User: What chemical problem does this site on the YubB ferredoxin-like domain-containing protein from Sulfobacillus pose for a nanobody?

Expert: The site is mostly beta strand, with acidic, basic and hydrophobic side chains close together. A binder has to cover the greasy parts while giving nearby charges and exposed backbone suitable partners.

User: Here is the target: MPNWCTNTLTITGPSSLVSQWAQTMQGSSVSWPDAGDADVVPAVLPLCFHRGVPIPADIVRQGFSPAGYDWCRRHWGTKWEPREFAENVPEVSVQPDGSATAFYRFDTAWSPPLAWLHTVAAHWPALTFALEYEEPDNAVSGDALWRDGQCVRRMAF

And the starting nanobody: QVQLQESGGGLVQAGGSLRLSCAASAAISSFKYVGWYRQAPGKERAAAAAADSRGRTDAADSVKGRFTISRDNAKNTVYLQMNSLKPEDTAVYYCAAGNGGLDRMDYWGQGTQVTVSS

Here is the predicted structure of the unmutated complex.
Amino acid sequence: MPNWCTNTLTITGPSSLVSQWAQTMQGSSVSWPDAGDADVVPAVLPLCFHRGVPIPADIVRQGFSPAGYDWCRRHWGTKWEPREFAENVPEVSVQPDGSATAFYRFDTAWSPPLAWLHTVAAHWPALTFALEYEEPDNAVSGDALWRDGQCVRRMAF
Amino acid sequence: QVQLQESGGGLVQAGGSLRLSCAASAAISSFKYVGWYRQAPGKERAAAAAADSRGRTDAADSVKGRFTISRDNAKNTVYLQMNSLKPEDTAVYYCAAGNGGLDRMDYWGQGTQVTVSS
């Protein structure tokens, strides 16, 4: 059982683009052949790492151990899709100036999804991404901010 | 309704050192984060250094190795030690504290001017 990293992700930008981003990142992940669930329809996740940074079909065919694990750790920064979503994610608030903020809270195994966000933020330069994370069992916490497609702040404690 | 008050700013020559203090009206150990932010003319306010509730610290790349945040829980005071100062460090420095992330600090001081002459 991994140590669970708790993440708060905030996405800010023009309201239509925030909505488009949230819809794009909603979806189902892969079914791993070595997990014995190939016939099960995957649940729809409100935030799906595979939707933002897709696992190559070649990697999926090889299975999770070790190919999928190594690939996800490298490209997402964490081995599994997000879990333990807060109720009603994303929580979206729209501002009078036409901007919006989408708020997600979820857990990841061991580590925050910094690599995933680095890639996703680069593809969505008009959006601001703020990640706050905490893994209390190893007393790790941190904060990262992407603006204009680039990471402009990263602090780890 | 926590009040933060900075002191220790001023004029210093390049290569010099300066220590900022931030007195808090409530226990600083009760905040998830405390930090020093700075705003140079024409730039956005940005985090310079921060500490979590356990005393672990980090600093922005531009000041890493030169600036050190610390705290004294008994005095409810946060410090910023600034060494090897450069003219580009000229800014208004703000103390902040909060229970959100570094973009969501709840309480801010009024700021103290630091000017580094060449």
């Amino acid at each position: 059982m991994p140590n669970w990293c708790t993440n708060t992700l905030t996405i800010t930008g023009p309201s239509s683009l925030v909505s488009q981003w949230a819809q794009t990142m909603q979806g189902s992940s892969v079914s791993w052949p070595d997990a014995g669930d190939a016939d099960v329809v995957p649940a729809v996740l409100p935030l799906c790492f595979h939707r933002g940074v897709p696992i190559p079909a070649d990697i999926v065919r090889q299975g999770f151990s070790p190919a999928g694990y190594d690939w996800c750790r490298r490209h997402w920064g964490t081995k599994w899709e997000p879990r333990e979503f807060a109720e009603n994610v994303p929580e979206v608030s729209v501002q009078p100036d036409g901007s919006a903020t989408a708020f997600y809270r979820f857990d990841t195994a061991w580590s925050p999804p910094l690599a995933w966000l680095h890639t996703v933020a680069a593809h969505w330069p008009a959006l601001t991404f703020a990640l706050e994370y905490e893994e209390p069992d190893n007393a790790v916490s941190g904060d990262a901010l992407w603006r204009d497609g680039q990471c402009v702040r990263r602090m780890a404690f | 309704q926590v009040q933060l008050q900075e002191s220790g700013g001023g004029l210093v020559q390049a290569g010099g050192s300066l220590r900022l203090s931030c007195a808090a009206s409530a226990a600083i150990s009760s905040f998830k984060y405390v930090g020093w932010y700075r705003q140079a003319p024409g730039k956005e306010r940005a985090a310079a250094a921060a500490a979590d509730s356990r005393g672990r610290t980090d600093a922005a790349d531009s000041v890493k190795g030169r600036f050190t945040i610390s705290r004294d829980n008994a005095k409810n005071t946060v410090y910023l030690q600034m060494n090897s100062l450069k003219p580009e460090d000229t800014a208004v420095y703000y103390c902040a504290a909060g229970n959100g992330g570094l973009d969501r600090m709840d309480y801010w001081g009024q700021g103290t001017q630091v000017t580094v002459s060449s």

How are changes judged?

Expert: Each trial is compared with the incumbent, the best design so far. All structures and binding effects are predictions from computer-built interfaces, not measurements. Residues are numbered sequentially along each chain, without an antibody numbering scheme.

User: What does Arg104→Lys in the binder's CDR3 do?

Expert: The predicted effect is neutral, so the starting design stays. Arg104 forms a salt bridge with the target's Glu132, whereas lysine only grazes the target's Thr10. The binder's Arg56 also loses a hydrogen bond to the backbone of target Phe157. Neither bond seems essential here.

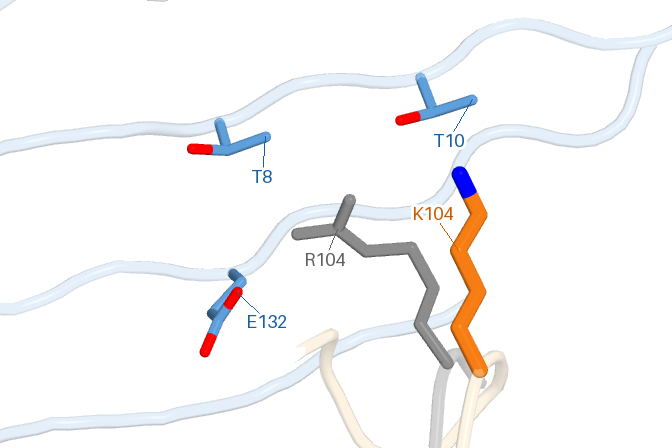
Arg104→Lys near target Thr8, Thr10 and Glu132, with the old side chain gray, the new one orange and target residues blue. The close-ups each come from a single predicted structure, whose polar contacts are dashed; the text goes by what most predictions agree on, which may be fewer bonds.

User: And Ala59→Thr in CDR2?

Expert: It ranks about level with the incumbent and is not kept. Both residues only brush the target's Met155, so the added hydroxyl and methyl groups probably have little to act on.

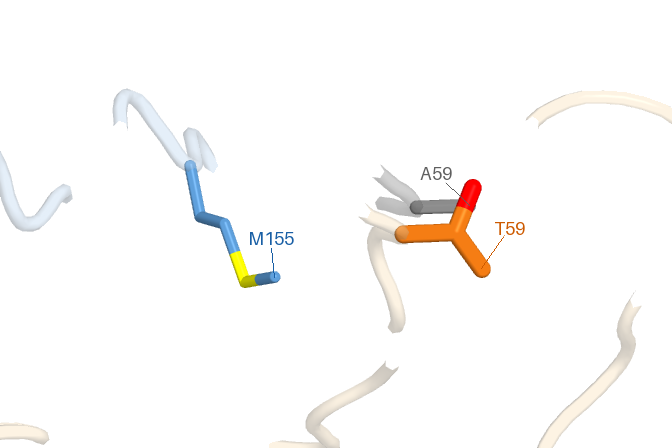
Ala59→Thr beside target Met155.

User: What about Thr57→Gly, in the same loop?

Expert: This is predicted to boost binding and becomes the incumbent. Threonine and glycine alike make only glancing contact with the target's Ala156 and Phe157, so the contacts do not explain the gain. Glycine may let the loop settle more easily, helping the binder's neighboring Arg56 and Asp58 meet the target's last strand.

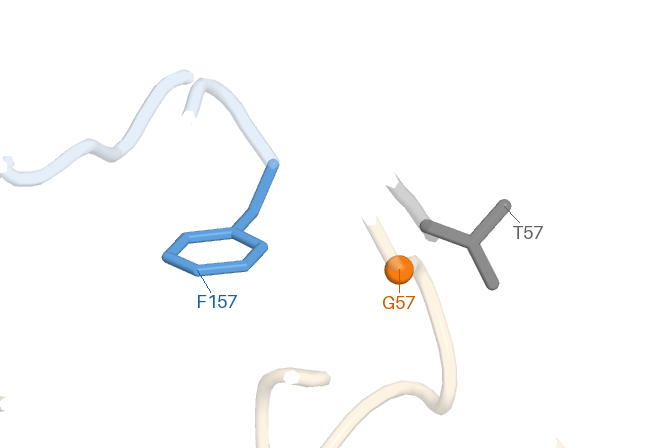
Thr57→Gly beside target Phe157.

User: How does Tyr33→Gly in CDR1 fare?

Expert: It ranks far lower. In the incumbent, Tyr33 hydrogen-bonds to the target's Glu132 and rests against both that residue and Phe157. With glycine, no reliable binding pose emerges. Removing the side chain plausibly takes away both a polar link and cover for the target's aromatic ring.

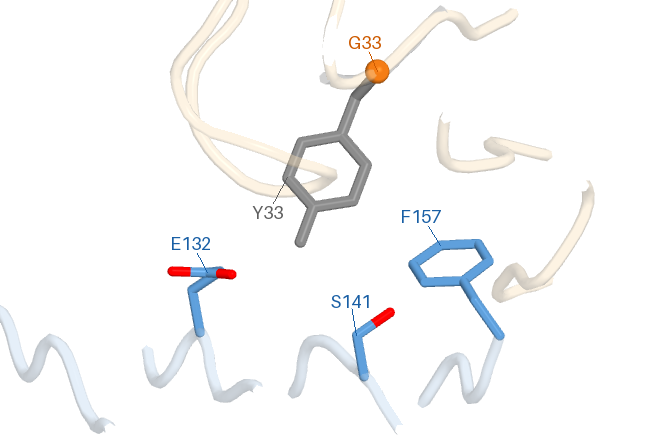
Tyr33→Gly laid onto the incumbent's pose, with target Glu132, Ser141 and Phe157.

User: Suppose Tyr33→Leu, Asp58→Met and Leu102→Lys come together, one in each CDR?

Expert: The predicted effect is strongly negative, and the binder's placement becomes uncertain. Besides Tyr33, two well-connected residues are replaced. Asp58 lies against the target's Met155 and Phe157 and hydrogen-bonds to the backbone of Ala156, which methionine's side chain is poorly suited to do. Leu102 lies against the target's Asp143 and Arg153, and lysine could face repulsion from the latter. No one change can be blamed.

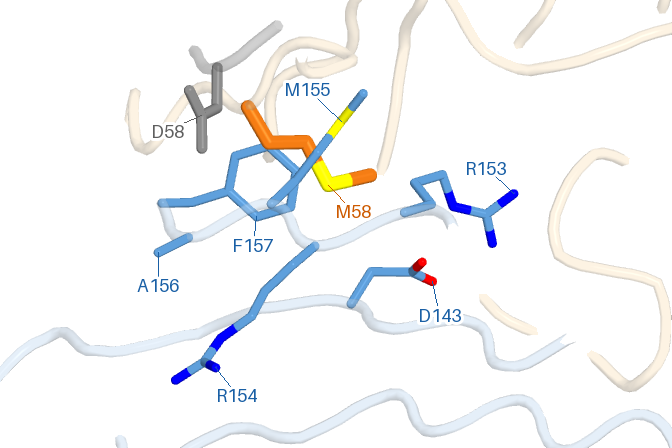
Asp58→Met laid onto the incumbent's pose, with target Asp143 and Arg153 through Phe157.

User: What happens with Gly101→Tyr in CDR3?

Expert: It is predicted to diminish binding sharply. Gly101 makes only slight contact with the target's Glu132, and the tyrosine variant has no dependable pose. The ring may not fit, or the loop may need a backbone shape that glycine adopts more readily.

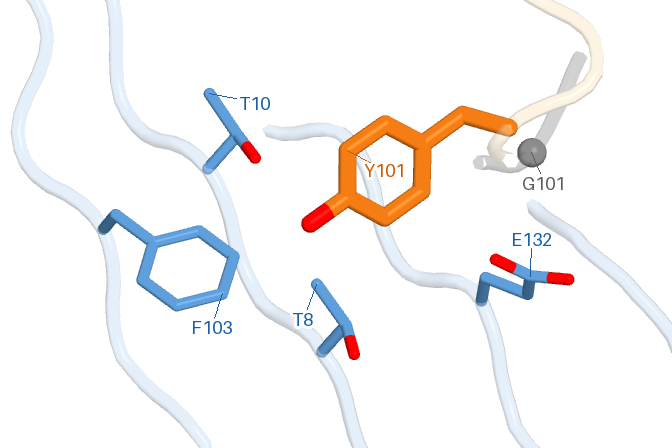
Gly101→Tyr near target Thr8, Thr10, Phe103 and Glu132.

User: What of Tyr33→Arg in CDR1, with Asp52→Asn and Ala59→Thr in CDR2?

Expert: The combination ranks higher, and all three changes are carried forward. Arg33 keeps tyrosine's contact with the target's Phe157 but trades the hydrogen bond to Glu132 for a salt bridge with Asp143. Asn52 sits against target Phe157 as aspartate did, and Thr59 still only skims target Met155.

Elsewhere, the binder's Gly101 backbone and Arg104 both gain bonds to target Glu132, while its Lys32 loses a salt bridge to target Glu134 and its Arg54 lets go of target Ala139. Adding a positive charge and removing a negative one plausibly suits these acidic strands. Ala59→Thr was neutral alone, but the trial cannot apportion credit.

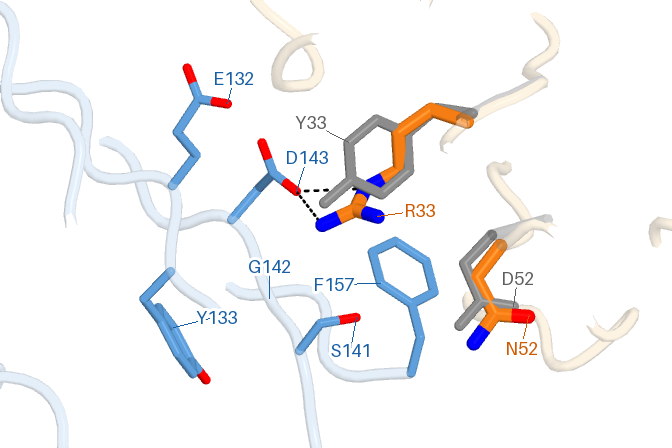
Tyr33→Arg and Asp52→Asn among target Glu132, Tyr133, Ser141, Gly142, Asp143 and Phe157.

User: And Arg56→Pro and Thr59→Trp in CDR2, plus Gly101→Ala in CDR3?

Expert: Together they rank much lower, with no trustworthy pose. In the incumbent, Arg56 leans on the target's Phe157, Thr59 is at the fringe near its Met155, and the Gly101 backbone hydrogen-bonds to its Glu132. Proline restricts the backbone, tryptophan adds bulk and alanine reduces flexibility, so any of them could be responsible.

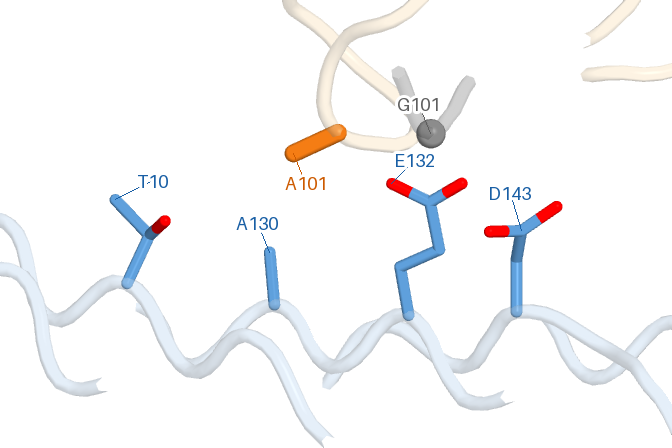
Gly101→Ala near target Thr10, Ala130, Glu132 and Asp143.

User: What does Asp103→Gly in CDR3 do?

Expert: The predicted effect is heavily negative. The binder's Asp103 sits against the target's Ala130 and forms a salt bridge with its Arg153. Glycine has no side chain for either contact and may loosen the loop, and the variant cannot be placed with confidence.

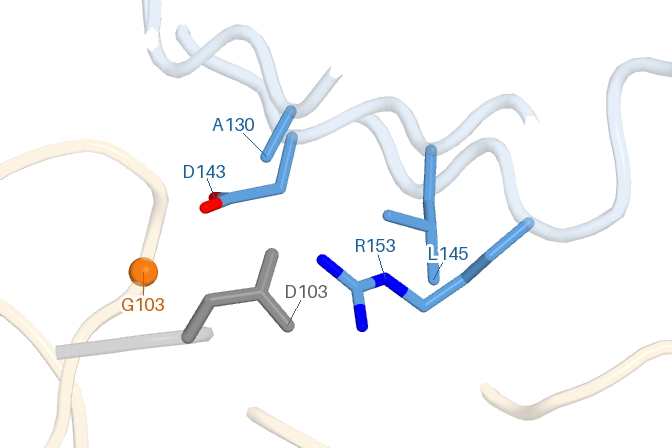
Asp103→Gly laid onto the incumbent's pose, with target Ala130, Asp143, Leu145 and Arg153.

User: And Asp103→Tyr?

Expert: Predicted binding is essentially unchanged, so aspartate stays. Tyrosine gives up the salt bridge but lies against the target's Ala130, Leu145 and Arg153. The binder's Arg33 gains a salt bridge to target Glu132, while its Gly101 and Arg104 lose their bonds to that residue and its Leu102 loses contact with target Arg153. The gains and losses appear to cancel, so a negative charge is not required here.

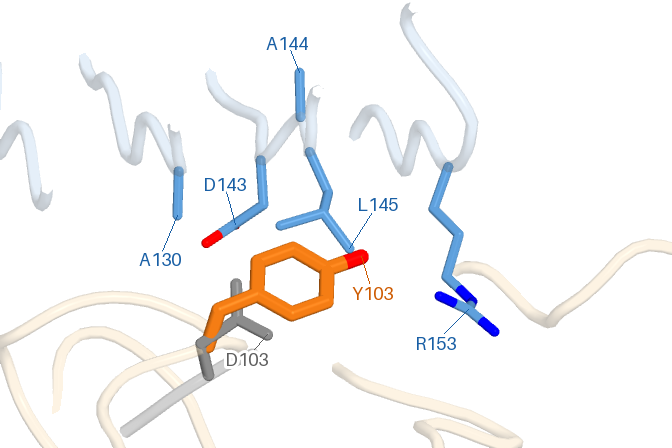
Asp103→Tyr among target Ala130, Asp143, Ala144, Leu145 and Arg153.

User: How about Asp103→Leu?

Expert: Leucine ranks far below the incumbent and yields no convincing pose, so hydrophobic bulk does not seem enough to replace aspartate's salt bridge. One reading fits all the variants: the target's Arg153 needs a partner, and a carboxylate or an aromatic ring can serve where leucine and glycine cannot.

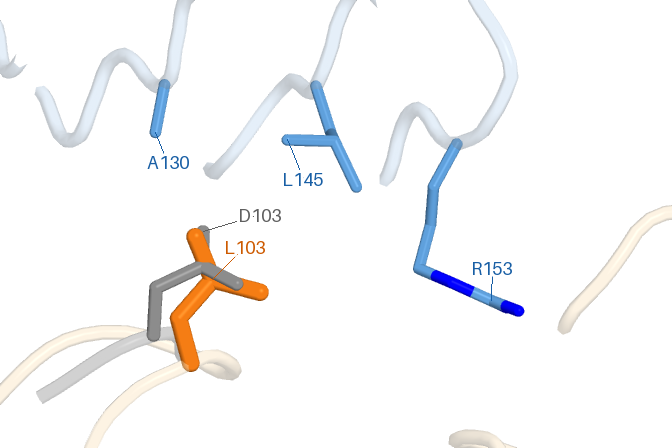
Asp103→Leu near target Ala130, Leu145 and Arg153.

User: What about Leu102→Phe next door?

Expert: It is predicted to diminish binding greatly, leaving the pose unresolved. Leu102 nestles against the target's Asp143 and Arg153, with its backbone hydrogen-bonded to Asp143. Phenylalanine is also hydrophobic, but its larger, rigid ring may push that backbone out of reach.

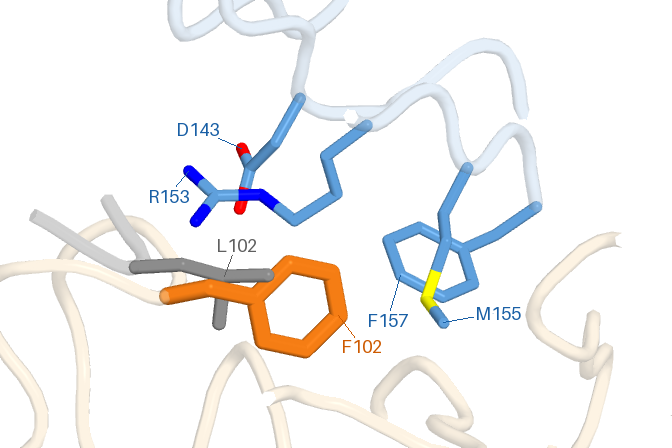
Leu102→Phe near target Asp143, Arg153, Met155 and Phe157.

User: Back in CDR2, how does Gly57→Leu do?

Expert: It ranks far lower. Gly57 scarcely meets the target's Phe157, yet with leucine no well-defined complex appears. Since glycine also outranks threonine, the position probably needs backbone freedom or minimal bulk, though the contacts cannot say which.

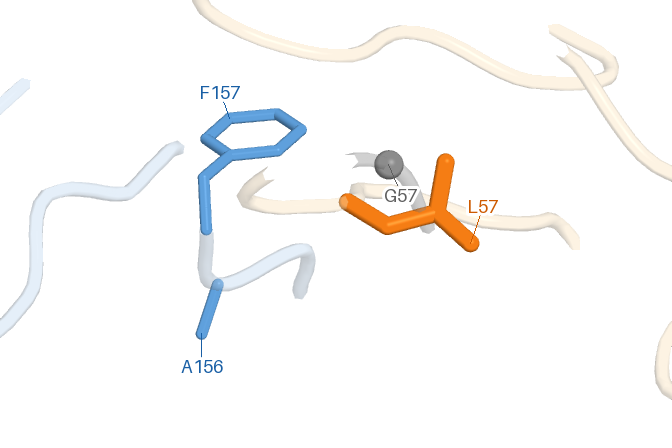
Gly57→Leu laid onto the incumbent's pose, with target Ala156 and Phe157.

User: And Arg54→Leu, also in CDR2?

Expert: The predicted effect is positive, and this becomes the incumbent. Arg54 hydrogen-bonds to the backbone of the target's Asn138, whereas leucine settles against its Ala139. The binder's Asn52 gains a hydrogen bond to target Ser141 and its Arg56 gains contact with target Ala139, though its Arg104 leaves target Phe103. A compact nonpolar side chain seems to suit alanine's methyl group and may seat the whole loop better.

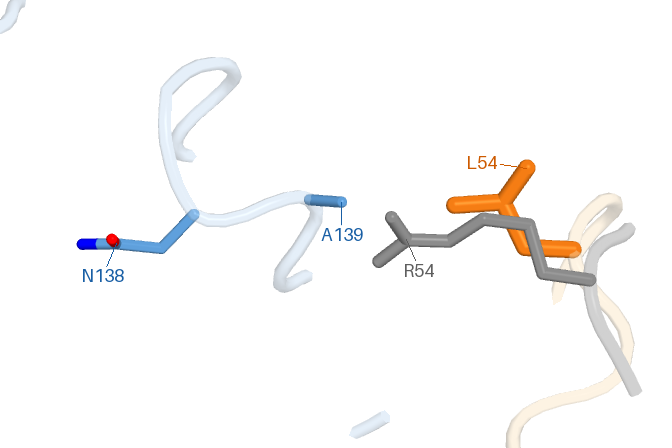
Arg54→Leu beside target Asn138 and Ala139.

User: What if Arg33→Gln in CDR1 joins Asn52→Arg and Arg56→Tyr in CDR2?

Expert: That set ranks much lower, and the binder is modelled in a different pose. In the incumbent, all three residues touch the target's Phe157 and make polar bonds nearby. Now Gln33 has no consistent partner, Arg52 meets the target's Phe64 and hydrogen-bonds to its Ser65, and Tyr56 lies on its Ser65, Pro66 and Tyr69. These contacts belong to another patch and evidently do not make up for the old ones. The individual effects cannot be separated here.

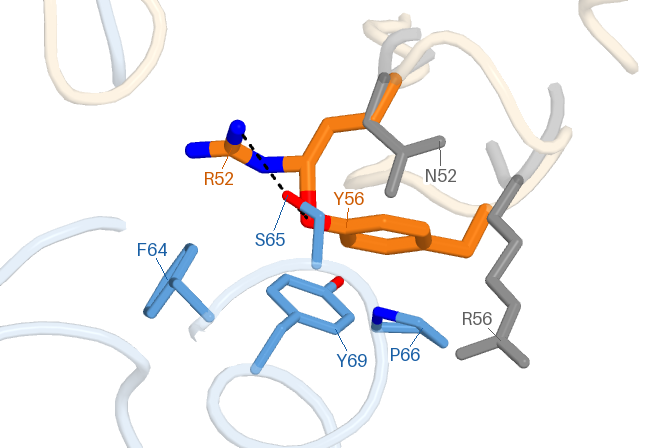
Arg56→Tyr and Asn52→Arg near target Phe64, Ser65, Pro66 and Tyr69, with the incumbent laid onto the variant's pose.

User: What does Arg33→Leu do alone?

Expert: It is predicted to diminish binding. Leucine keeps the contact with the target's Phe157 but loses arginine's salt bridge to Asp143 and hydrogen bond to the Gly142 backbone. The binder's Asn52 also loses its bond to target Ser141, and its Asp103 now sits near the like charge of target Asp143. Covering the ring appears to be only part of this position's job.

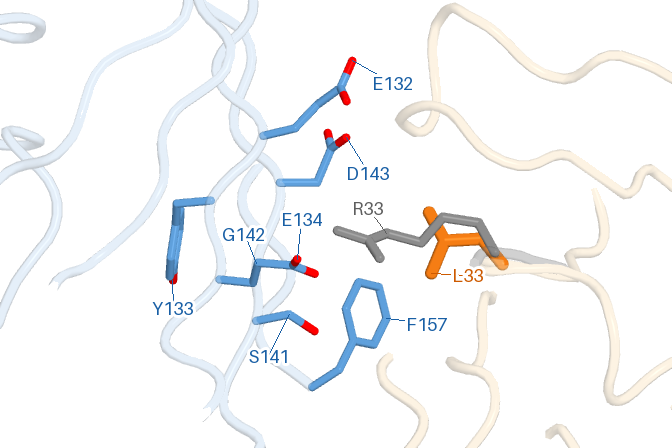
Arg33→Leu among target Glu132 through Glu134, Ser141 through Asp143, and Phe157.

User: And Arg56→Tyr by itself?

Expert: This ranks lower than the incumbent. Arg56 hydrogen-bonds to the backbone of the target's Asn138 and Ala139 and lies against its Ala139 and Phe157. Tyrosine retains only the Phe157 contact, probably because one hydroxyl on a rigid ring cannot match arginine's flexible reach and multiple donors.

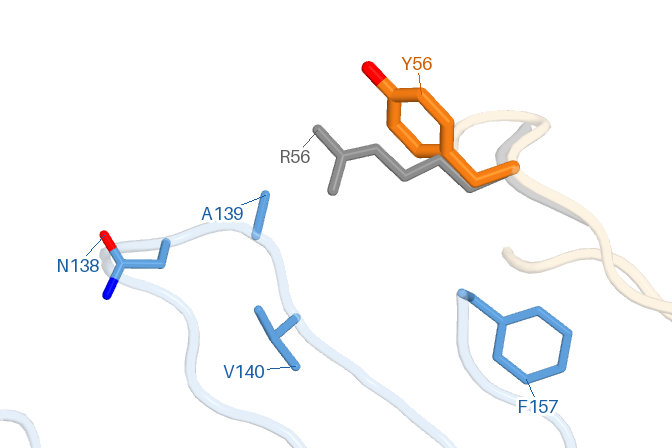
Arg56→Tyr near target Asn138, Ala139, Val140 and Phe157.

User: Which design is best overall?

Expert: The one carrying Tyr33→Arg, Asp52→Asn, Arg54→Leu, Thr57→Gly and Ala59→Thr. It ranks far higher than the start and has a confidently predicted interface, though whether it really binds is unknown.

Its sequence is: QVQLQESGGGLVQAGGSLRLSCAASAAISSFKRVGWYRQAPGKERAAAAAANSLGRGDTADSVKGRFTISRDNAKNTVYLQMNSLKPEDTAVYYCAAGNGGLDRMDYWGQGTQVTVSS

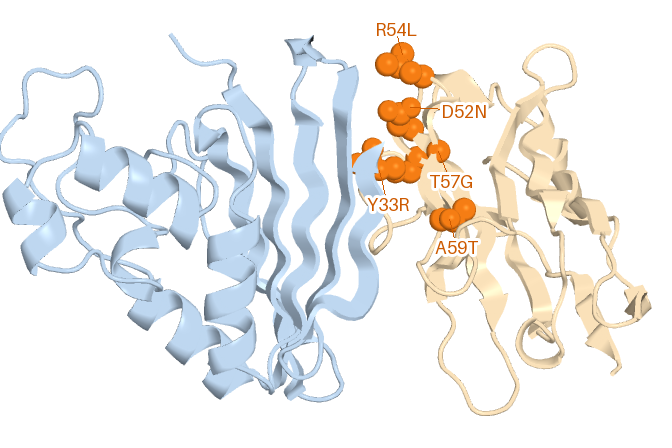
The whole final complex, with the target pale blue, the binder pale orange and side chains that differ from the start as orange spheres.

User: So what does this target want from a binder?

Expert: The predictions favor surrounding the target's Phe157 with side chains that also make polar bonds. On the binder, these are Arg33, reaching target Asp143 and Gly142; Asn52, reaching target Ser141; Arg56, reaching the backbone of target Asn138 and Ala139; and Asp58, reaching that of target Ala156. The support for Asn52 and Asp58 is less direct, as neither is changed alone. Nonpolar Leu54 suits the target's Ala139.

In CDR3, they favor leucine at 102 and aspartate or tyrosine at 103, facing the target's Arg153. The binder's Lys32 and Arg104 pair with the target's acidic Glu132, Lys32 also with Glu134, and framework Glu44 with the target's Arg147, though 32 and 44 are untested. Binder positions 59 and 104 tolerate the modest swaps tried.

The predictions favor keeping glycine at binder positions 57 and 101, and avoiding bulk there, phenylalanine at 102, glycine or leucine at 33 and 103, and tyrosine at 56.